# An antibody Fv against NADH-quinone oxidoreductase subunit F

Our target is NADH-quinone oxidoreductase subunit F: MKIKVCIGSACHVKGSRRVVEGLQYQIAERKLKDKINLGGVFCMGRCEEGVCVTVDDKFYSVAPDKVKEFFETEVLPLVK

We start from this Fv, numbered sequentially along each chain: VH: EVKLVESEGGLVQPGSSMKFSCTASGFTFDDSIMAWVRQVPGKGLEWVANILWTEDVTDYLDSLKSRFIISRDNAKNILYLQMSSLKSEDTATYYCARAANDGDMDYWGQGTTLTVSS VL: DIVMTQSQKFMSTSVGDRVSVTCKASQNIRNALAWYQQKPGQSPKALIYSASNRVSGVPDRFTGSGSGTDFTLTINNVQSEDLAYFCQQFKNYPMTFGGGTKLEIK

Predicted starting complex, target first:
Amino acid sequence: MKIKVCIGSACHVKGSRRVVEGLQYQIAERKLKDKINLGGVFCMGRCEEGVCVTVDDKFYSVAPDKVKEFFETEVLPLVK
Amino acid sequence: EVKLVESEGGLVQPGSSMKFSCTASGFTFDDSIMAWVRQVPGKGLEWVANILWTEDVTDYLDSLKSRFIISRDNAKNILYLQMSSLKSEDTATYYCARAANDGDMDYWGQGTTLTVSS
Amino acid sequence: DIVMTQSQKFMSTSVGDRVSVTCKASQNIRNALAWYQQKPGQSPKALIYSASNRVSGVPDRFTGSGSGTDFTLTINNVQSEDLAYFCQQFKNYPMTFGGGTKLEIK
Repeated sequence: MKIKVCIGSACHVKGSRRVVEGLQYQIAERKLKDKINLGGVFCMGRCEEGVCVTVDDKFYSVAPDKVKEFFETEVLPLVK
Repeated sequence: EVKLVESEGGLVQPGSSMKFSCTASGFTFDDSIMAWVRQVPGKGLEWVANILWTEDVTDYLDSLKSRFIISRDNAKNILYLQMSSLKSEDTATYYCARAANDGDMDYWGQGTTLTVSS
Repeated sequence: DIVMTQSQKFMSTSVGDRVSVTCKASQNIRNALAWYQQKPGQSPKALIYSASNRVSGVPDRFTGSGSGTDFTLTINNVQSEDLAYFCQQFKNYPMTFGGGTKLEIK
């Protein structure tokens, strides 16, 4: 599974660092480092209320304070 | 003033390992996106890897992913590149670079040369 | 992978000339393009980001233009130190560079 977080200028202002660190914490907490590859990208082309994130190319908008909820609802069910 | 200084290069045999370091100053290192870019003699620039401000979020050129490891020490302001199972095609000048959030490499070190020769 | 093509490897010019260096992407990269200058014995230096924005401290004789697949770096008032120029895309991994264009000053 591959998760990419937008780290471009627009998403940086919206808190992409908090999203990355929150996902990193959730992956480590559940010992999923060998199943989930977390990376950053500079250009996703969409700027909404949250930070742009993809999970295996599916697009999501994730608020920095909603990372745990996002991980539990959209990521965990897809881990094999 | 932003300053990036790579460790000394070298001549090694195929199959060897090598580790480069890059000491950073003049900016907040633990807020930075860091990269390695290499320049192959007679060819050009090739992106090797990125690492985010955290120590575990990395992206690699797929052909190098099994042999190269980018890492950083945010307490010491040092970026690393660990290279293993070196091949002659890894001969290049390796640049430590800082990536801007707009995706350009806005600061480059002076480069360090690796030669892999039998 | 996105292939970046600089069709002219060498360009002859003179001090004071206006030259255009071109770069073509193998697929649409919007404006996710940077330009670099490299002088002999030196590391690359960023000139342009996001296709058209000058990096702080870069002279206004350097102008970036284009979007999508076709991009141009225009250099006005060419000087004797202007030697090699590379484009780079950052739309998708792997990030890729053009092969470079060297100016030969007469």

Every structure and outcome here is a computer prediction, untested by experiment.

## Leucine in place of heavy Asn101

We begin in CDR-H3, where leucine at 101 performs about as well in silico as the starting design, our template. The asparagine hydrogen-bonds to the target backbone at Ile7 and Ser9 and rests against His12. Leucine keeps only the His12 contact, so those bonds seem dispensable in this setting. We keep the asparagine.

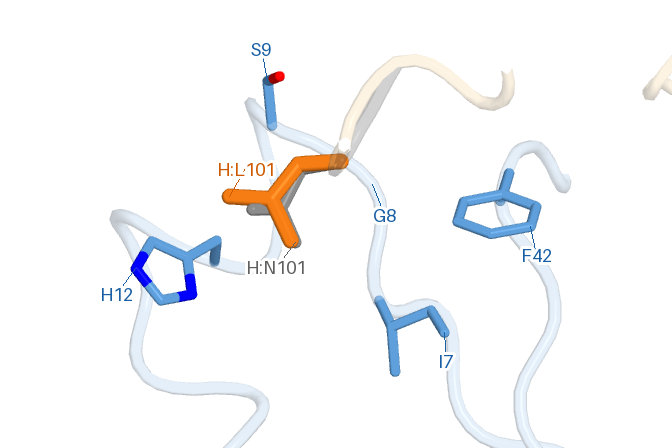
Leucine (orange) in place of heavy Asn101 (gray), with target Ile7, Ser9 and His12 (blue). These views use one predicted model apiece and draw its polar contacts as dashes; only those that persist from model to model count as bonds in the text.

## Threonine in place of heavy Val57

Threonine at this CDR-H2 position also ties with the template. Like valine, it lies against target Leu38 and Gly39, and it adds contact with Val20 and a hydrogen bond to Gln24. But heavy Asp56 loses its own bond to Gln24, so the gain may cancel out. Valine stays.

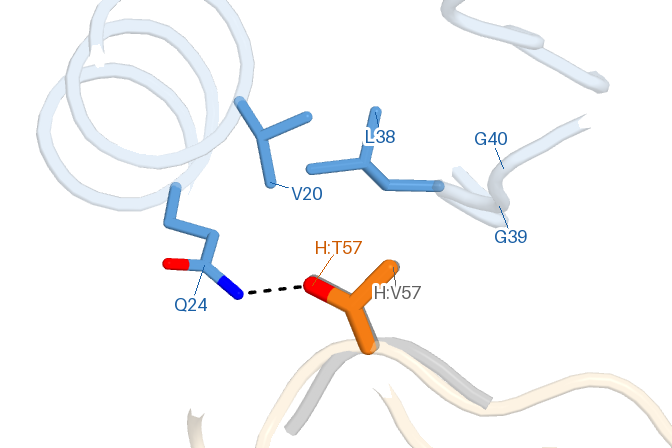
Threonine in place of heavy Val57, near target Val20, Gln24, Leu38 and Gly39.

## Histidine in place of heavy Val57

Put histidine there, and the variant underperforms badly in silico. It has no reliable predicted placement, so we cannot inspect its contacts. Plausibly the ring is too bulky for valine's spot beside target Leu38 and Gly39. We discard it.

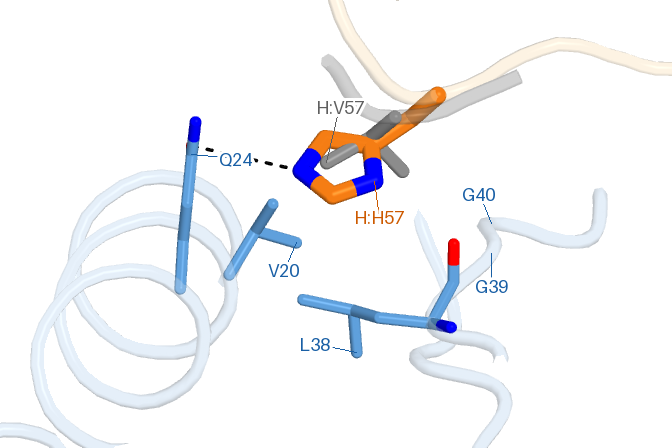
Histidine in place of heavy Val57, with target Gln24, Leu38 and Gly39.

## Aspartate in place of heavy Trp53

With aspartate at 53, still in CDR-H2, the variant falls far below the template. Tryptophan spreads over target Ile7 and the helix residues Arg17 and Val20, whereas the variant yields no trustworthy complex. A small, charged group probably cannot replace that broad nonpolar cover, even with an arginine nearby. Tryptophan stays.

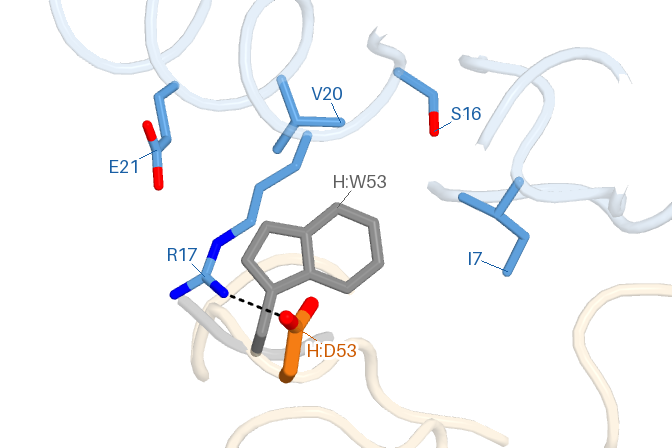
Aspartate in place of heavy Trp53, with target Ile7, Arg17 and Val20.

## Tryptophan in place of heavy Asp56

Tryptophan at 56 makes little difference in silico. The aspartate hydrogen-bonds to target Gln24 and forms a salt bridge with Lys33, while the indole lies along Gln24, Ile27, Ala28 and Lys33. Packing appears to compensate for the lost polar bonds, and the template stands.

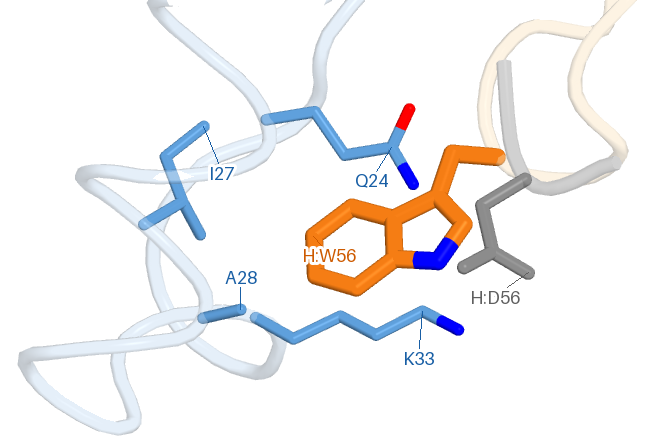
Tryptophan in place of heavy Asp56, beside target Gln24, Ile27, Ala28 and Lys33.

## Leucine in place of heavy Ala99, histidine in place of heavy Asn101

Together, leucine at 99 and histidine at 101 outperform the template in silico. Alanine only grazes target Phe42, while leucine reaches out from CDR-H3 to press against its ring. Histidine preserves asparagine's contacts with target Ile7, Ser9 and His12. Meanwhile, light Met95 loses touch with Phe42, and light Tyr93 loses its bond to the target backbone at Gly40.

Better hydrophobic packing is a tempting explanation, but we cannot credit either change alone. Both enter the template.

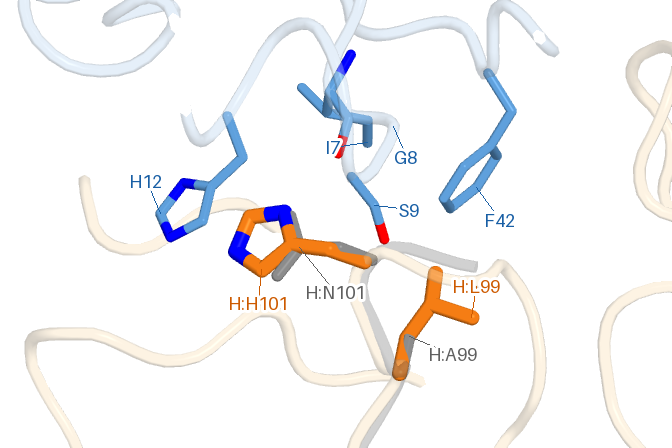
Leucine in place of heavy Ala99 and histidine in place of heavy Asn101, with target Ile7, Ser9, His12 and Phe42.

## Serine in place of heavy Asp30

Over in CDR-H1, serine at 30 matches the new template. Either residue bonds to target Arg17 through its own backbone, which may be why the side chain matters little. We retain aspartate.

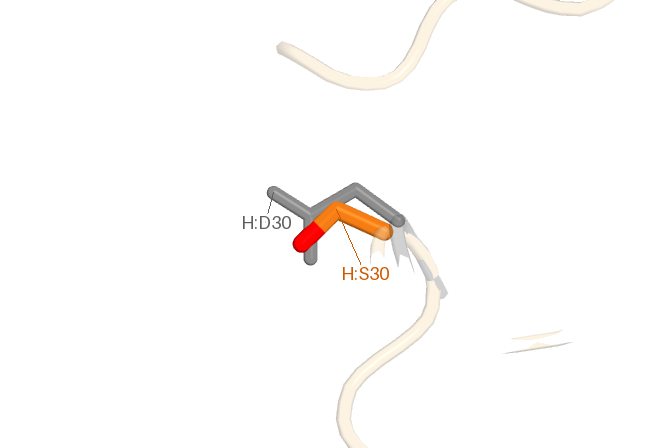
Serine in place of heavy Asp30, with no target residue near enough to draw.

## Asparagine in place of heavy Asp31

Next door, asparagine at 31 leaves performance about level. The salt bridge to target Arg17 becomes a hydrogen bond, suggesting that a neutral polar partner is enough. The template is unchanged.

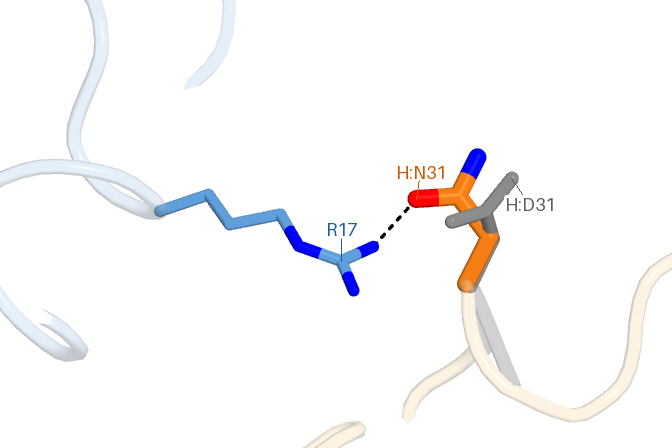
Asparagine in place of heavy Asp31, beside target Arg17.

## Methionine in place of light Tyr93

Methionine at this CDR-L3 position neither outperforms nor underperforms the template. By now the tyrosine only skims target Lys4, Ile7 and Gly40 through Phe42, and methionine merely brushes Gly40. There seems little to lose, and we leave tyrosine in place.

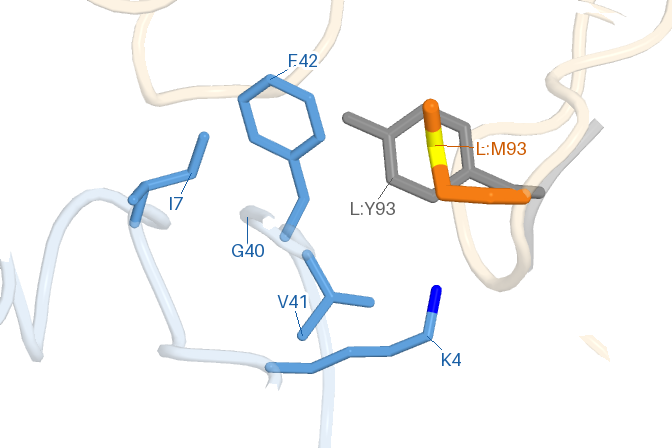
Methionine in place of light Tyr93, near target Gly40, Val41 and Phe42.

## Phenylalanine in place of light Asn31

The variant with phenylalanine at 31, in CDR-L1, outperforms the template in silico. Asparagine has no consistent partner, but the ring settles against target Met44, and light Arg30 gains a hydrogen bond to that residue's backbone. Aromatic rings pair well with methionine's sulfur-containing side chain, so this added patch likely explains the gain. We carry it forward.

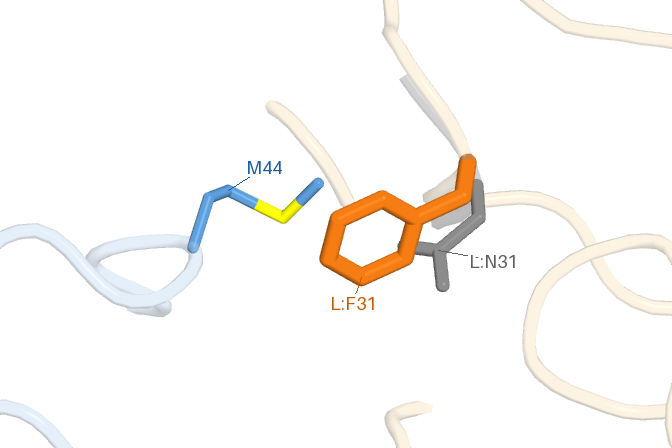
Phenylalanine in place of light Asn31, beside target Met44.

## Glutamine in place of heavy His101

Glutamine at 101 underperforms by a wide margin in silico. It still touches target Ser9 and bonds to His12, but histidine's bonds to the Ile7 and Ser9 backbone are gone. Remember, though, that leucine loses those bonds harmlessly in the starting design, so they cannot be the whole explanation. Histidine stays.

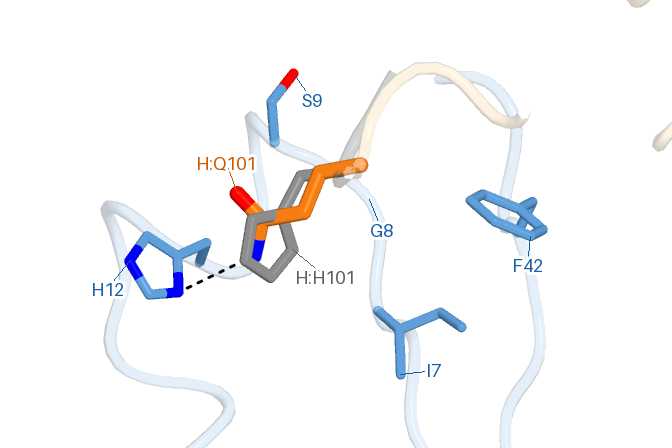
Glutamine in place of heavy His101, with target Ile7, Gly8, Ser9 and His12.

## Tryptophan in place of heavy Leu99

Enlarge residue 99 to tryptophan, and the variant underperforms in silico. Both side chains lean on target Phe42, so the extra bulk finds no new partner, and heavy Asp59 loses contact with target Gly39. The indole may crowd a space that leucine already fills. We keep leucine.

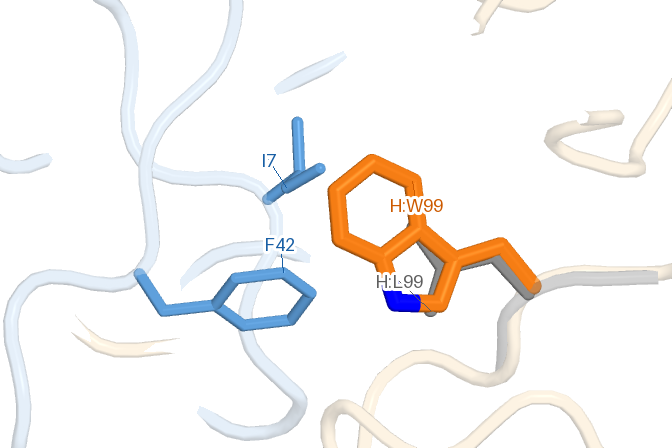
Tryptophan in place of heavy Leu99, near target Ile7 and Phe42.

## Lysine in place of heavy Thr58

Lysine at 58, in CDR-H2, also underperforms the template. Both residues make only glancing contact around target Leu38 and Gly39, which explains little. Heavy Trp53 does slip off target Ile7, so the cost may be indirect. Threonine remains.

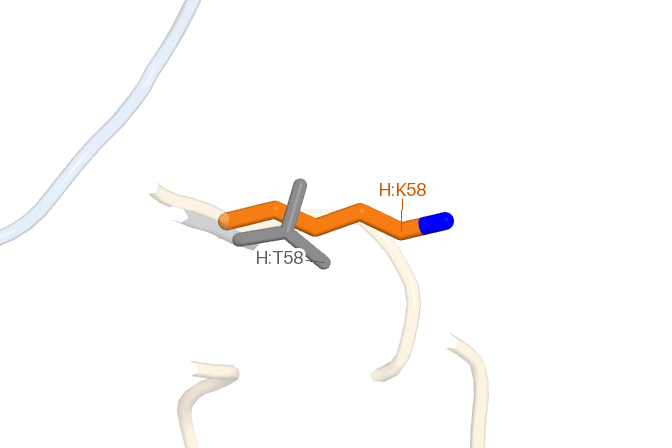
Lysine in place of heavy Thr58, with no target residue within drawing range.

## Asparagine in place of heavy Asp102

Asparagine at 102, in CDR-H3, comes out even with the template. The hydrogen bond to target Ser9 survives, so it apparently needs no charge. We do not adopt the change.

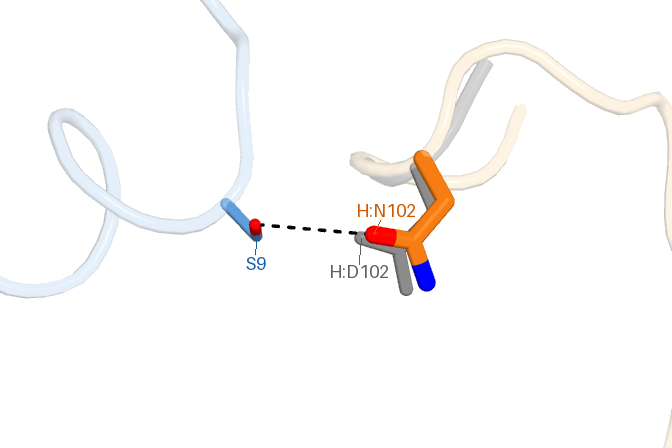
Asparagine in place of heavy Asp102, beside target Ser9.

## Tyrosine in place of light Phe31, threonine in place of light Tyr93

Combining tyrosine at 31 with threonine at 93 gives a variant that underperforms in silico. Position 31 loses its hold on target Met44, and threonine makes only faint contact with target Lys4. Heavy Asp59 also lets go of target Gly39 and Gly40. Either change could be responsible, and we keep neither.

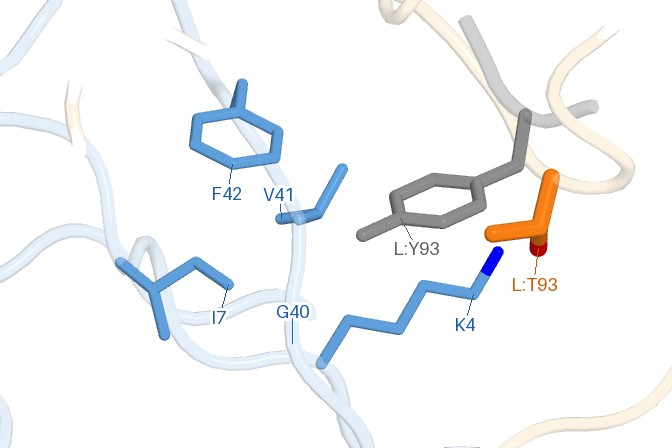
Threonine in place of light Tyr93, with target Lys4, Gly40, Val41 and Phe42.

## Alanine in place of heavy Val57

Trimmed to alanine at 57, the variant outperforms the template in silico. Valine touches target Gln24, Leu38 and Gly39, and alanine keeps only Leu38. But consider the neighbors: heavy Leu52 now meets target Gly40, heavy Trp53 reaches target Ser16, and heavy Asp56 rests against target Gln24.

A smaller side chain may let CDR-H2 sit closer. That would also fit the tie with valine-sized threonine and the steep drop with histidine. Alanine joins the template.

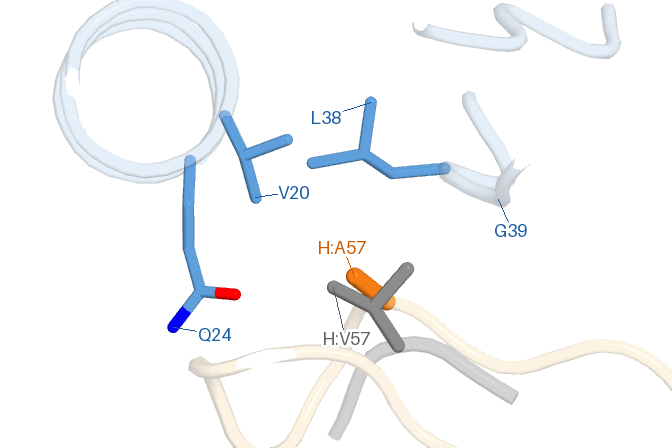
Alanine in place of heavy Val57, near target Val20, Gln24, Leu38 and Gly39.

## Glutamate in place of heavy Asp59

With glutamate at 59, the variant underperforms severely in silico. Aspartate pairs with target Lys2, lies against Gly39 and hydrogen-bonds to the Gly40 backbone. Glutamate trades all that for a salt bridge to target Lys4, and heavy Thr58 loses its backbone bond to Lys2. The charge is identical, so the extra methylene probably puts the carboxylate out of position. Aspartate stays.

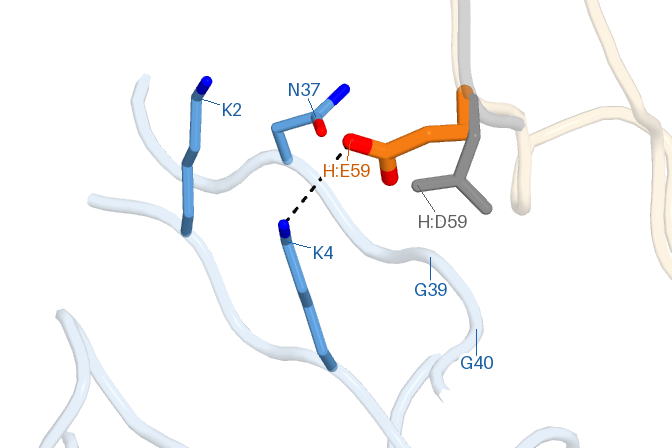
Glutamate in place of heavy Asp59, with target Lys2, Lys4, Gly39 and Gly40.

## Heavy Ala57, Leu99 and His101 with light Phe31

Our best design carries these four changes and far outperforms the start in silico: VH: EVKLVESEGGLVQPGSSMKFSCTASGFTFDDSIMAWVRQVPGKGLEWVANILWTEDATDYLDSLKSRFIISRDNAKNILYLQMSSLKSEDTATYYCARLAHDGDMDYWGQGTTLTVSS VL: DIVMTQSQKFMSTSVGDRVSVTCKASQNIRFALAWYQQKPGQSPKALIYSASNRVSGVPDRFTGSGSGTDFTLTINNVQSEDLAYFCQQFKNYPMTFGGGTKLEIK

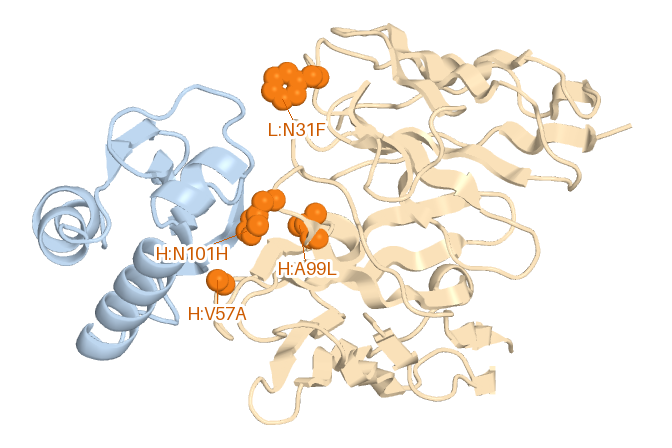
The final complex, with the target pale blue, the binder pale orange and the changed side chains as orange spheres.

So what does this target want? The predictions favor nonpolar side chains fitted to its hydrophobic patches. Heavy Leu52 and Trp53 cover target Ile7 and Val20, heavy Leu99 and light Phe90 meet target Phe42, and light Phe31 extends the interface to target Met44.

They also favor a close approach to the target strand at Leu38 through Gly40, with a small residue at heavy 57 and the short reach of aspartate at heavy 59. At heavy 101, histidine is much preferred to glutamine against the target's Ile7 to His12 stretch. Heavy 30, 31, 56 and 102 look more forgiving, since each can individually give up its charge.

The changes to avoid, by these predictions, are bulky rings at heavy 57 or 99, lysine at heavy 58, a small acid in place of heavy Trp53, and a longer acid at heavy 59.